# Fitting a nanobody to an acidic helical surface

An acidic helical surface poses a double problem for a binder. Its carboxylates are costly to remove from water unless they gain polar partners, while the nonpolar side chains between them favor being covered. The target here, a calcium-binding protein from Actinomycetes (possibly a single domain of it), presents such a surface to a 120-residue nanobody.

Target sequence: MTSLSDAELDALVEQAIVDAYDEREQHAAFHALLEEHLIMPFQTSVLGVQVTVTKIDTSPGGEIVGICTRGKHRQAIGILSLPLPTPRPVGAEWIDAYRHWAC

Starting nanobody: QVQLQESGGGLVQPGGSLRLSCAASGFTDDTAFLSWVRQAPGEGREWVSSILWVIDKLYYADSVKGRFTIARDNVKNTLYLLMDSLKSDDTAVYYCARLFRDHGKYRFSWGQGTQVTVSS

Here is the predicted structure of the unmutated complex.
Amino acid sequence: MTSLSDAELDALVEQAIVDAYDEREQHAAFHALLEEHLIMPFQTSVLGVQVTVTKIDTSPGGEIVGICTRGKHRQAIGILSLPLPTPRPVGAEWIDAYRHWAC
Amino acid sequence: QVQLQESGGGLVQPGGSLRLSCAASGFTDDTAFLSWVRQAPGEGREWVSSILWVIDKLYYADSVKGRFTIARDNVKNTLYLLMDSLKSDDTAVYYCARLFRDHGKYRFSWGQGTQVTVSS
């Protein structure tokens, strides 16, 4: 898989944060952008178990999380820690940009 | 210190064309990412277009694709935005901007802006 360069990731970060005045607003912009552009549901494998990622949410600590389900089981996993399938879901480049911004 | 100064704005009819210029000075290779951003009265900032100077890669907002062209002149250190097929909702102050990191945080440097008004 070809990854985006630092410069290409900066271009995505710029698009995300251009109207945000501080770091808290920048983070909120990434949350909104992921909700808008990351196409869900999608399936992925976590520790060898196939799960469905159904939506984006915010943890009590303010972290952006994916809500993962299998049957009646549900778990929130940080979006930056979530394994992604191949092919990647539409909008996954915004997860890459969010990771780059957070570094 | 990077200095950005925009020019070329004006009043134009719908369907018209304008060329904006941004004179850029004081930057080195780490400032080679320049953009156009616009802000309409009472609205937030909207990213329009970017150029990655080093790799000559161009980016456009969906709202302007096919109508606007970003370009550069390495000799004059000048960034351009060629605007065609202008619409009333393109009315805004247009800024030249540079994104950079300062102590690990993203920040923008802005020019003074140039007004573009599209009215019938």

All structures and binding outcomes here are computed predictions, not measurements. Residues are numbered sequentially along each chain, without an antibody numbering scheme.

In the starting model, binder S35 and S50 hydrogen-bond to target E14, while binder F33, W47, L99 and F108 pack around it. The framework covers target V18, and CDR3, the third complementarity-determining loop, reaches target V13, I17 and E23. Each mutant is built from and compared with the working design, the best one so far.

## S35→N, L52→M and L99→S

S35 in CDR1 hydrogen-bonds to target E14, L52 in CDR2 rests against target E8, and L99 in CDR3 lies against target E14. Carrying these replacements, the binder forms a predicted interaction far weaker than that of the starting design. No reliable pose emerges, but disturbed packing around target E14 is a plausible cause.

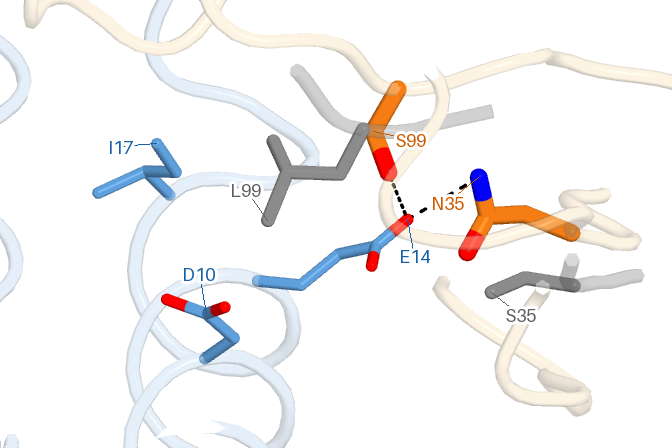
L99→S and S35→N near target D10, E14 and I17, with old side chains gray, new ones orange and target residues blue. Dashes in these pictures mark polar contacts in a single prediction; the text counts only contacts that most of the models share.

## A32→I and L52→Q

A32 in CDR1 has no steady contact, and L52 touches target E8. The predicted call is better, and this mutant becomes the working design. I32 meets target D10, while Q52 lies against target A7 and hydrogen-bonds to its backbone. Binder Y106 also gains a backbone hydrogen bond with target Q26. The added packing, the new polar contacts or both may account for the gain.

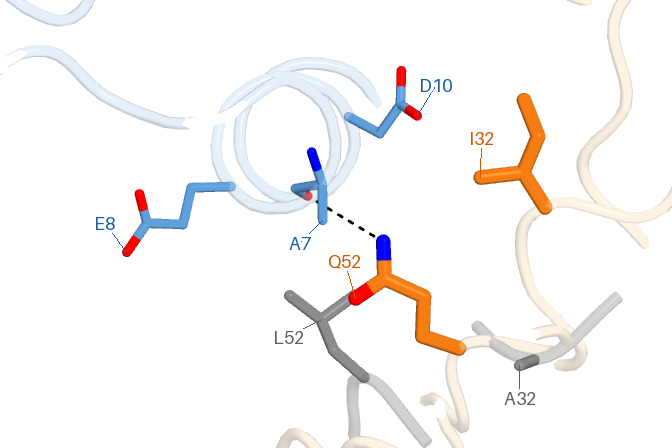
L52→Q and A32→I beside target A7, E8 and D10.

## Q52→W, I55→L and F108→D

Q52 bonds to the backbone of target A7, which binder I55 only grazes. F108 in CDR3 covers target E14, I17 and V18. Were the binder to take on these replacements, the expected result would be a large loss of binding. The mutant cannot be placed with confidence. Aspartate probably suits a partly nonpolar, partly acidic patch poorly, although the bulky tryptophan may contribute.

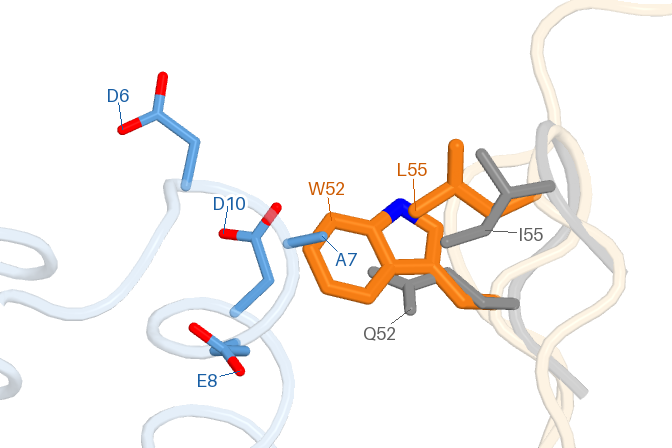
Q52→W and I55→L, laid onto the earlier pose, near target D6, A7, E8 and D10.

## Q52→W and L99→R

Q52 contacts target A7, and L99 contacts target E14. Scoring this pair suggests much poorer binding, and no dependable pose is found. Arginine complements the target's charge, but either enlarged side chain may be too big for its site.

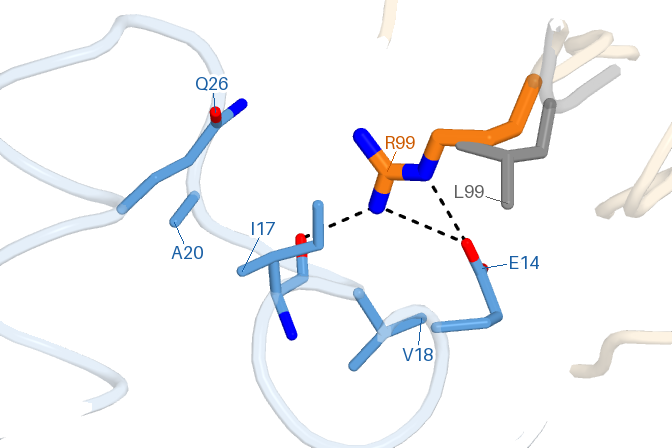
L99→R with target E14, I17, V18, A20 and Q26.

## F33→W and S50→E

F33 in CDR1 spans target D10, A11 and E14, and S50 in CDR2 hydrogen-bonds to that same glutamate. With both replacements, the modelled interaction is far weaker than that of the working design. Its geometry is uncertain, but exchanging a hydroxyl for a carboxylate beside target E14 would probably turn attraction into repulsion.

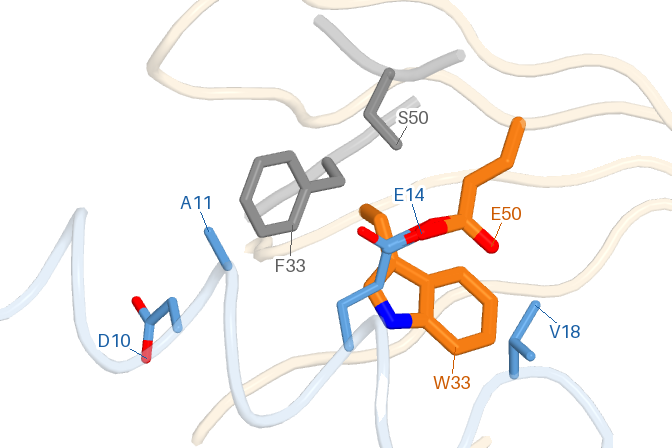
F33→W and S50→E near target D10, A11, E14 and V18.

## I32→L, G104→N and Y106→I

I32 touches target D10, and G104 brushes target C103. Y106 in CDR3 packs against target V13, I17 and W101 and hydrogen-bonds with target D10, H100 and Q26. The computed call is worse. L32 and N104 preserve the old contacts, whereas I106 retains only those with target V13 and W101. Loss of the tyrosine's ring and hydroxyl is the likeliest explanation.

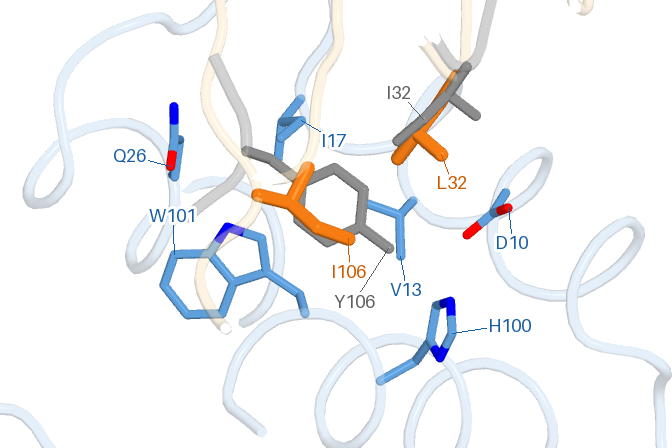
Y106→I and I32→L among target D10, V13, I17, Q26, H100 and W101.

## L99→H, R101→E and G104→R

Within CDR3, L99 rests on target E14, R101 hydrogen-bonds to the backbone of target C103, and G104 lightly touches that cysteine. Were the binder to adopt all three replacements, predicted binding would fall sharply. Without a trustworthy pose, the cause stays open: a more polar residue 99 and an added negative charge are both candidates.

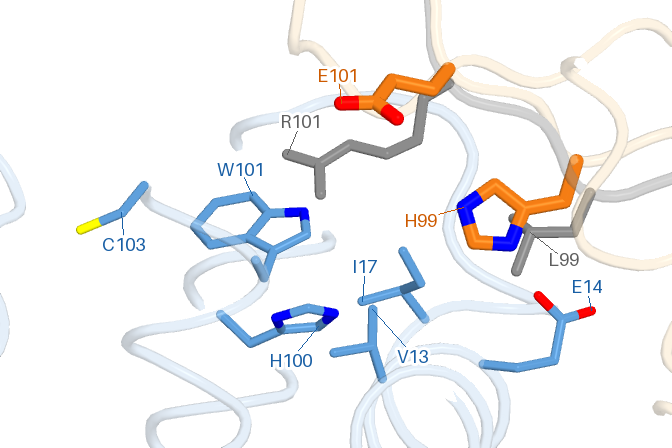
L99→H and R101→E with target V13, E14, I17, H100, W101 and C103.

## F33→R and I55→L

F33 covers target D10, A11 and E14, while I55 skims target A7. Scoring the pair suggests essentially unchanged binding, and neither replacement is kept. R33 preserves the packing and adds a salt bridge to target E14, but the hydrogen bonds with target A7 and Q26 disappear. These changes may offset one another.

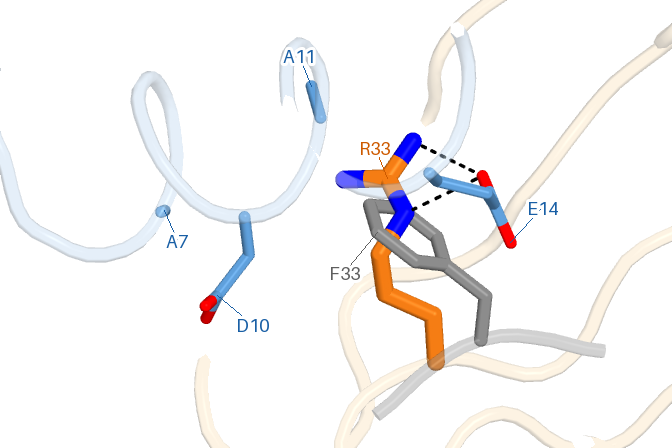
F33→R beside target A7, D10, A11 and E14.

## F33→D and S35→K

F33 lies across target D10, A11 and E14, and S35 hydrogen-bonds to the last of these. Carrying the replacements, the binder forms a weaker predicted interaction than the working design does. K35 makes a salt bridge with target E14, but D33 puts a like charge beside that glutamate. The pose shifts, losing framework contacts with target V18 and D19. Repulsion and displacement probably outweigh the new ion pair.

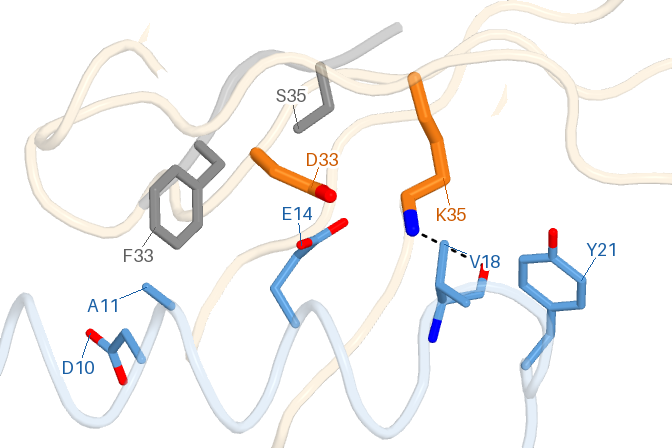
F33→D and S35→K near target D10, A11, E14, V18 and Y21.

## L58→I, L99→F and K105→R

L58 in CDR2 has no stable contact, L99 touches target E14, and K105 in CDR3 forms a salt bridge with target E23. The predicted call is better, and all three replacements enter the working design. F99 reaches target V13 and I17 as well as E14, R105 keeps the salt bridge, and I58 still lacks a partner. The ring's wider nonpolar coverage may explain the gain, despite Q52 losing hold of target A7, but its effect is not isolated.

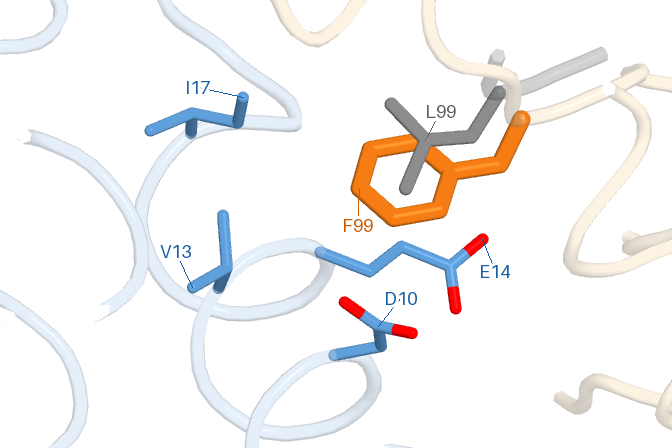
L99→F with target D10, V13, E14 and I17.

## F33→A, V54→R and K57→S

F33 packs against target D10, A11 and E14. In CDR2, neither V54 nor K57 has a steady contact at this stage. Were the binder to take on these replacements, the expected result would be improved binding, so this mutant becomes the working design.

A33 scarcely reaches target E14, S57 grazes target A7, and R54 finds no partner. However, Q52 regains target A7, and Y106 regains its packing with target I17. Removing the ring may let neighbors settle, though the contacts do not clearly explain the result.

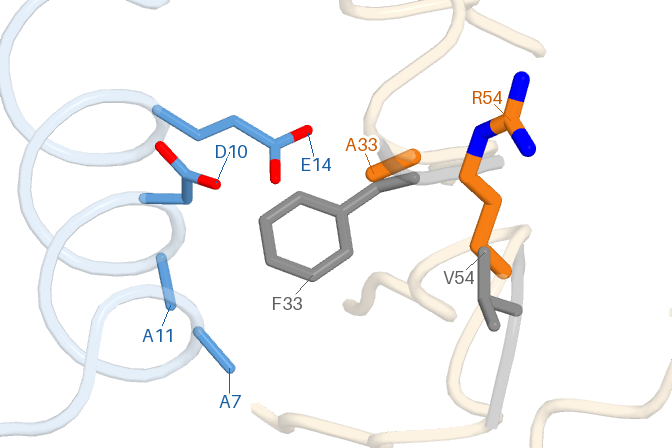
F33→A and V54→R near target A7, D10, A11 and E14.

## S35→H, Y59→L and R105→N

S35 bonds to target E14, Y59 in CDR2 rests on target A11, and R105 pairs with target E23. Scoring this mutant suggests far poorer binding. H35 keeps the hydrogen bond, but L59 moves to target Q15 and N105 loses the salt bridge. The binder also shifts and gives up framework contacts with target V18 and D19, so several losses probably combine.

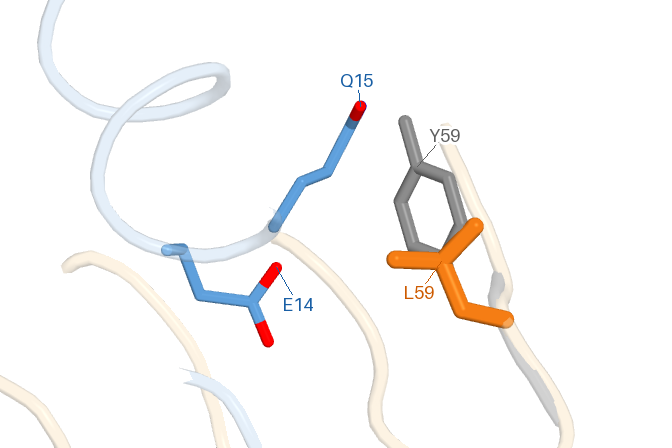
Y59→L near target E14 and Q15, with the old binder laid onto the new pose.

## S50→T, Y59→G and F108→N

S50 bonds to target E14, Y59 touches target A11, and F108 covers target E14, I17 and V18. With these replacements, the computed interaction is much weaker than that of the working design. In a shifted pose, T50 keeps its bond, G59 loses contact, and N108 bonds to the backbone of target V18. That polar contact apparently cannot make up for the lost aromatic packing.

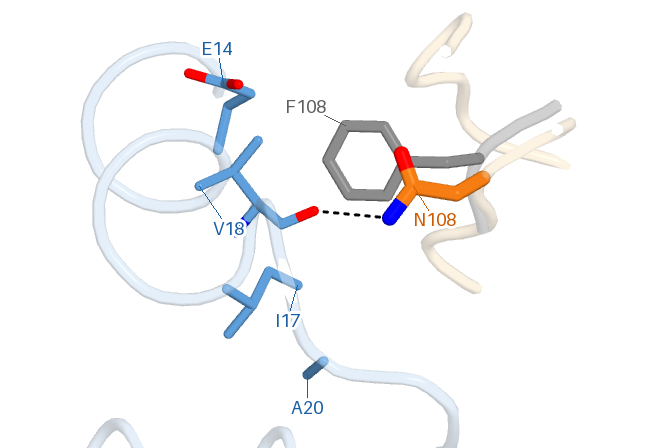
F108→N beside target E14, I17, V18 and A20.

## A33→F, D102→P and R105→K

A33 has only a glancing contact with target E14, binder D102 has no steady partner, and R105 pairs with target E23. The predicted call is no real difference, and the working design stands. F33 packs against target D10 and A11, K105 keeps the salt bridge, and P102 remains unengaged, while Q52 loses target A7. Position 33 seems to trade one contact for another, and either cation appears adequate at 105.

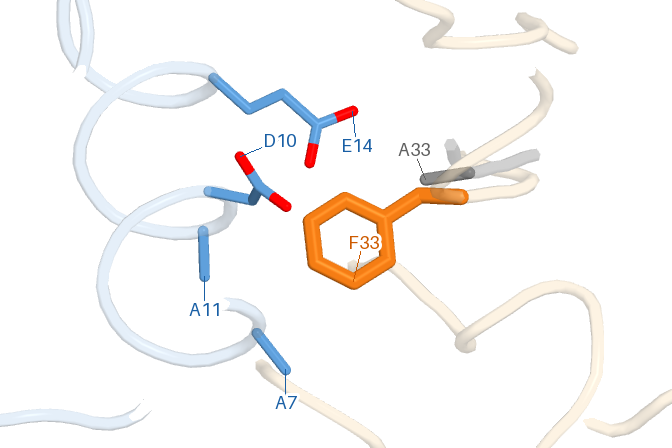
A33→F with target A7, D10, A11 and E14.

## F99→N and R105→N

F99 covers target V13, E14 and I17, and R105 forms the ion pair with target E23. Were the binder to adopt both asparagines, the modelled result would be a loss of binding. N99 touches only target E14, N105 hardly reaches target E23, and Y106 loses its bond to target D10. Reduced nonpolar coverage and the missing charge could each contribute.

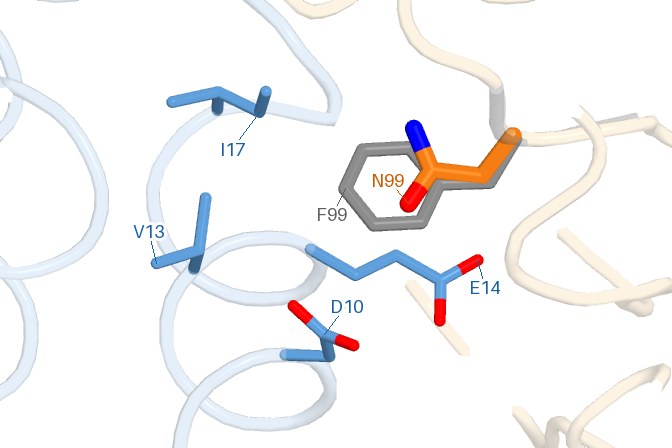
F99→N near target D10, V13, E14 and I17.

## A33→F, Q52→N and F99→Y

A33 grazes target E14, Q52 bonds to the backbone of target A7, and F99 lies over target V13, E14 and I17. Scoring the three replacements suggests much poorer binding, with no convincing pose. Because F33 is tolerated in other designs, suspicion falls on the shorter amide at 52 or the added hydroxyl at 99.

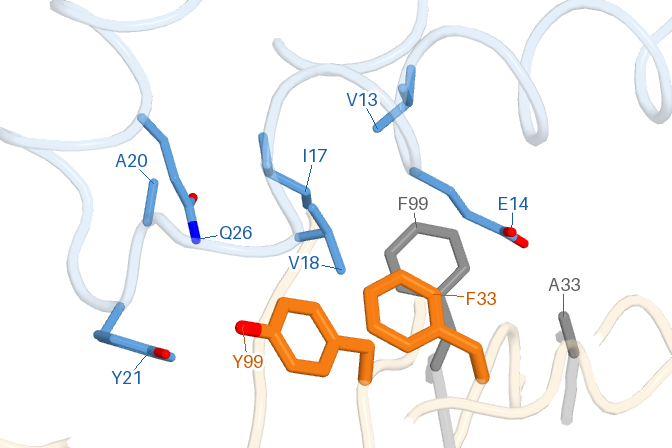
F99→Y and A33→F among target V13, E14, I17, V18, A20, Y21 and Q26.

## Q52→K, Y106→T and F108→P

Q52 holds target A7, while Y106 and F108 together cover target V13, E14, I17, V18 and W101. Carrying these replacements, the binder forms a predicted interaction far weaker than that of the working design. Its placement is unresolved. Removing both rings probably strips away much of the packing, and proline may also distort CDR3.

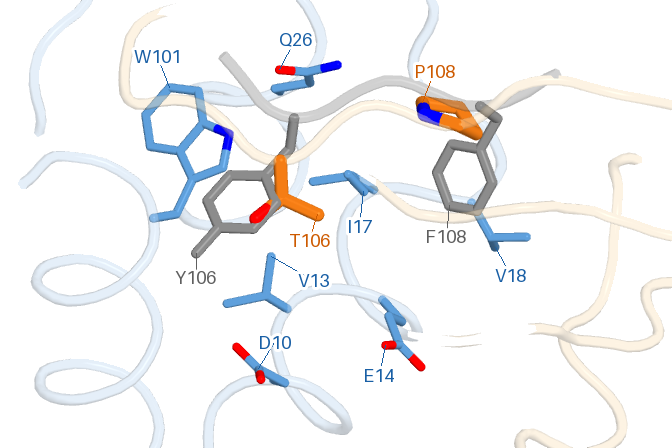
Y106→T and F108→P with target D10, V13, E14, I17, V18, Q26 and W101.

## Q52→V, F99→K and F108→N

Q52 contacts target A7, and F99 and F108 share the patch formed by target V13, E14, I17 and V18. The computed call is far worse. The pose moves: V52 meets target D10, A11 and E14, K99 forms a salt bridge with target E14, and N108 bonds to the backbone of target Y21. New polar contacts again seem a poor exchange for aromatic packing and the original framework contacts.

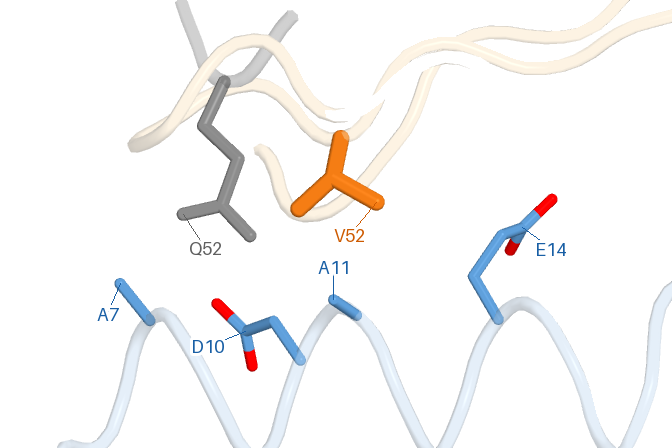
Q52→V beside target A7, D10, A11 and E14.

## Q52→F and Y59→I

Q52 hydrogen-bonds to the backbone of target A7, and Y59 leans on target A11. Scoring this pair suggests poorer binding, so it is not carried forward. F52 packs against target D10 and A11, and I59 still touches target A11. Phenylalanine cannot supply the amide's hydrogen bond, which may explain the loss, as may the smaller side chain at 59.

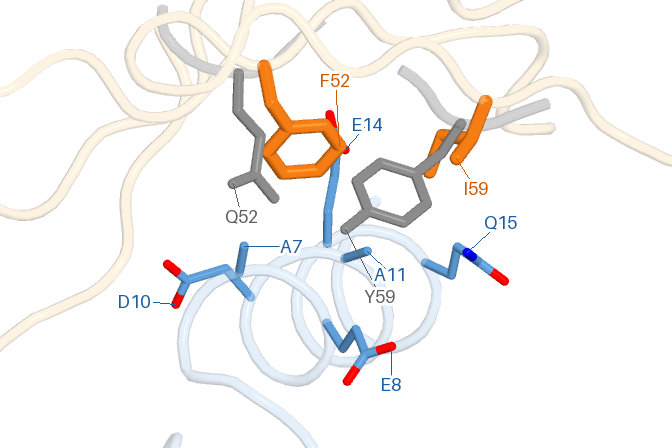
Q52→F and Y59→I near target A7, E8, D10, A11, E14 and Q15.

## What the target asks of a binder

The best design is the one completed by F33→A, V54→R and K57→S. It also carries A32→I, L52→Q, L58→I, L99→F and K105→R. Its interface is modelled with confidence, and its predicted binding is far better than that of the start.

Final nanobody: QVQLQESGGGLVQPGGSLRLSCAASGFTDDTIALSWVRQAPGEGREWVSSIQWRIDSIYYADSVKGRFTIARDNVKNTLYLLMDSLKSDDTAVYYCARFFRDHGRYRFSWGQGTQVTVSS

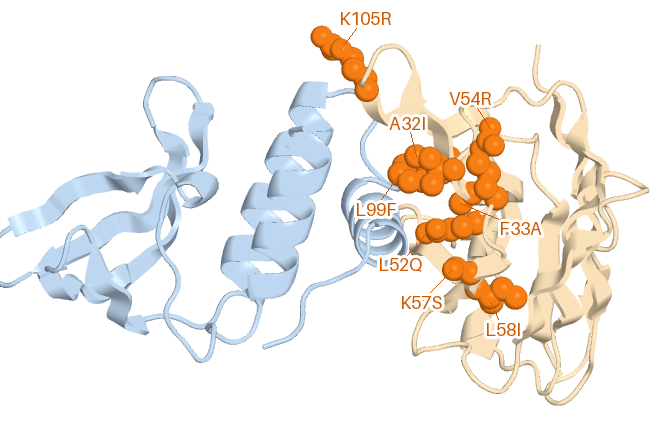
The final complex, with the target pale blue, the binder pale orange and side chains that differ from the start as orange spheres.

Because the replacements come in groups, preferences at single positions remain inferences. The predictions favor an aromatic CDR3, with F99 and F108 over target V13, E14, I17 and V18, and with Y106 packing against target W101 while hydrogen-bonding to target D10. They also favor small hydroxyl side chains at binder 35 and 50 as partners for target E14.

Around this center, the favored design has glutamine at 52 for the backbone of target A7, isoleucine at 32 against target D10, tyrosine at 59 against target A11, and a cation at 105 for target E23. Framework V37, R45 and W47 hold the region around target V18 and D19. Binder position 33 is more permissive, accommodating alanine, phenylalanine or arginine.

The predictions disfavor new carboxylates near target E14, polar or charged residues at binder 99 and 108, and loss of the ring at 106. They also give no reward to a new salt bridge that comes with a displaced framework.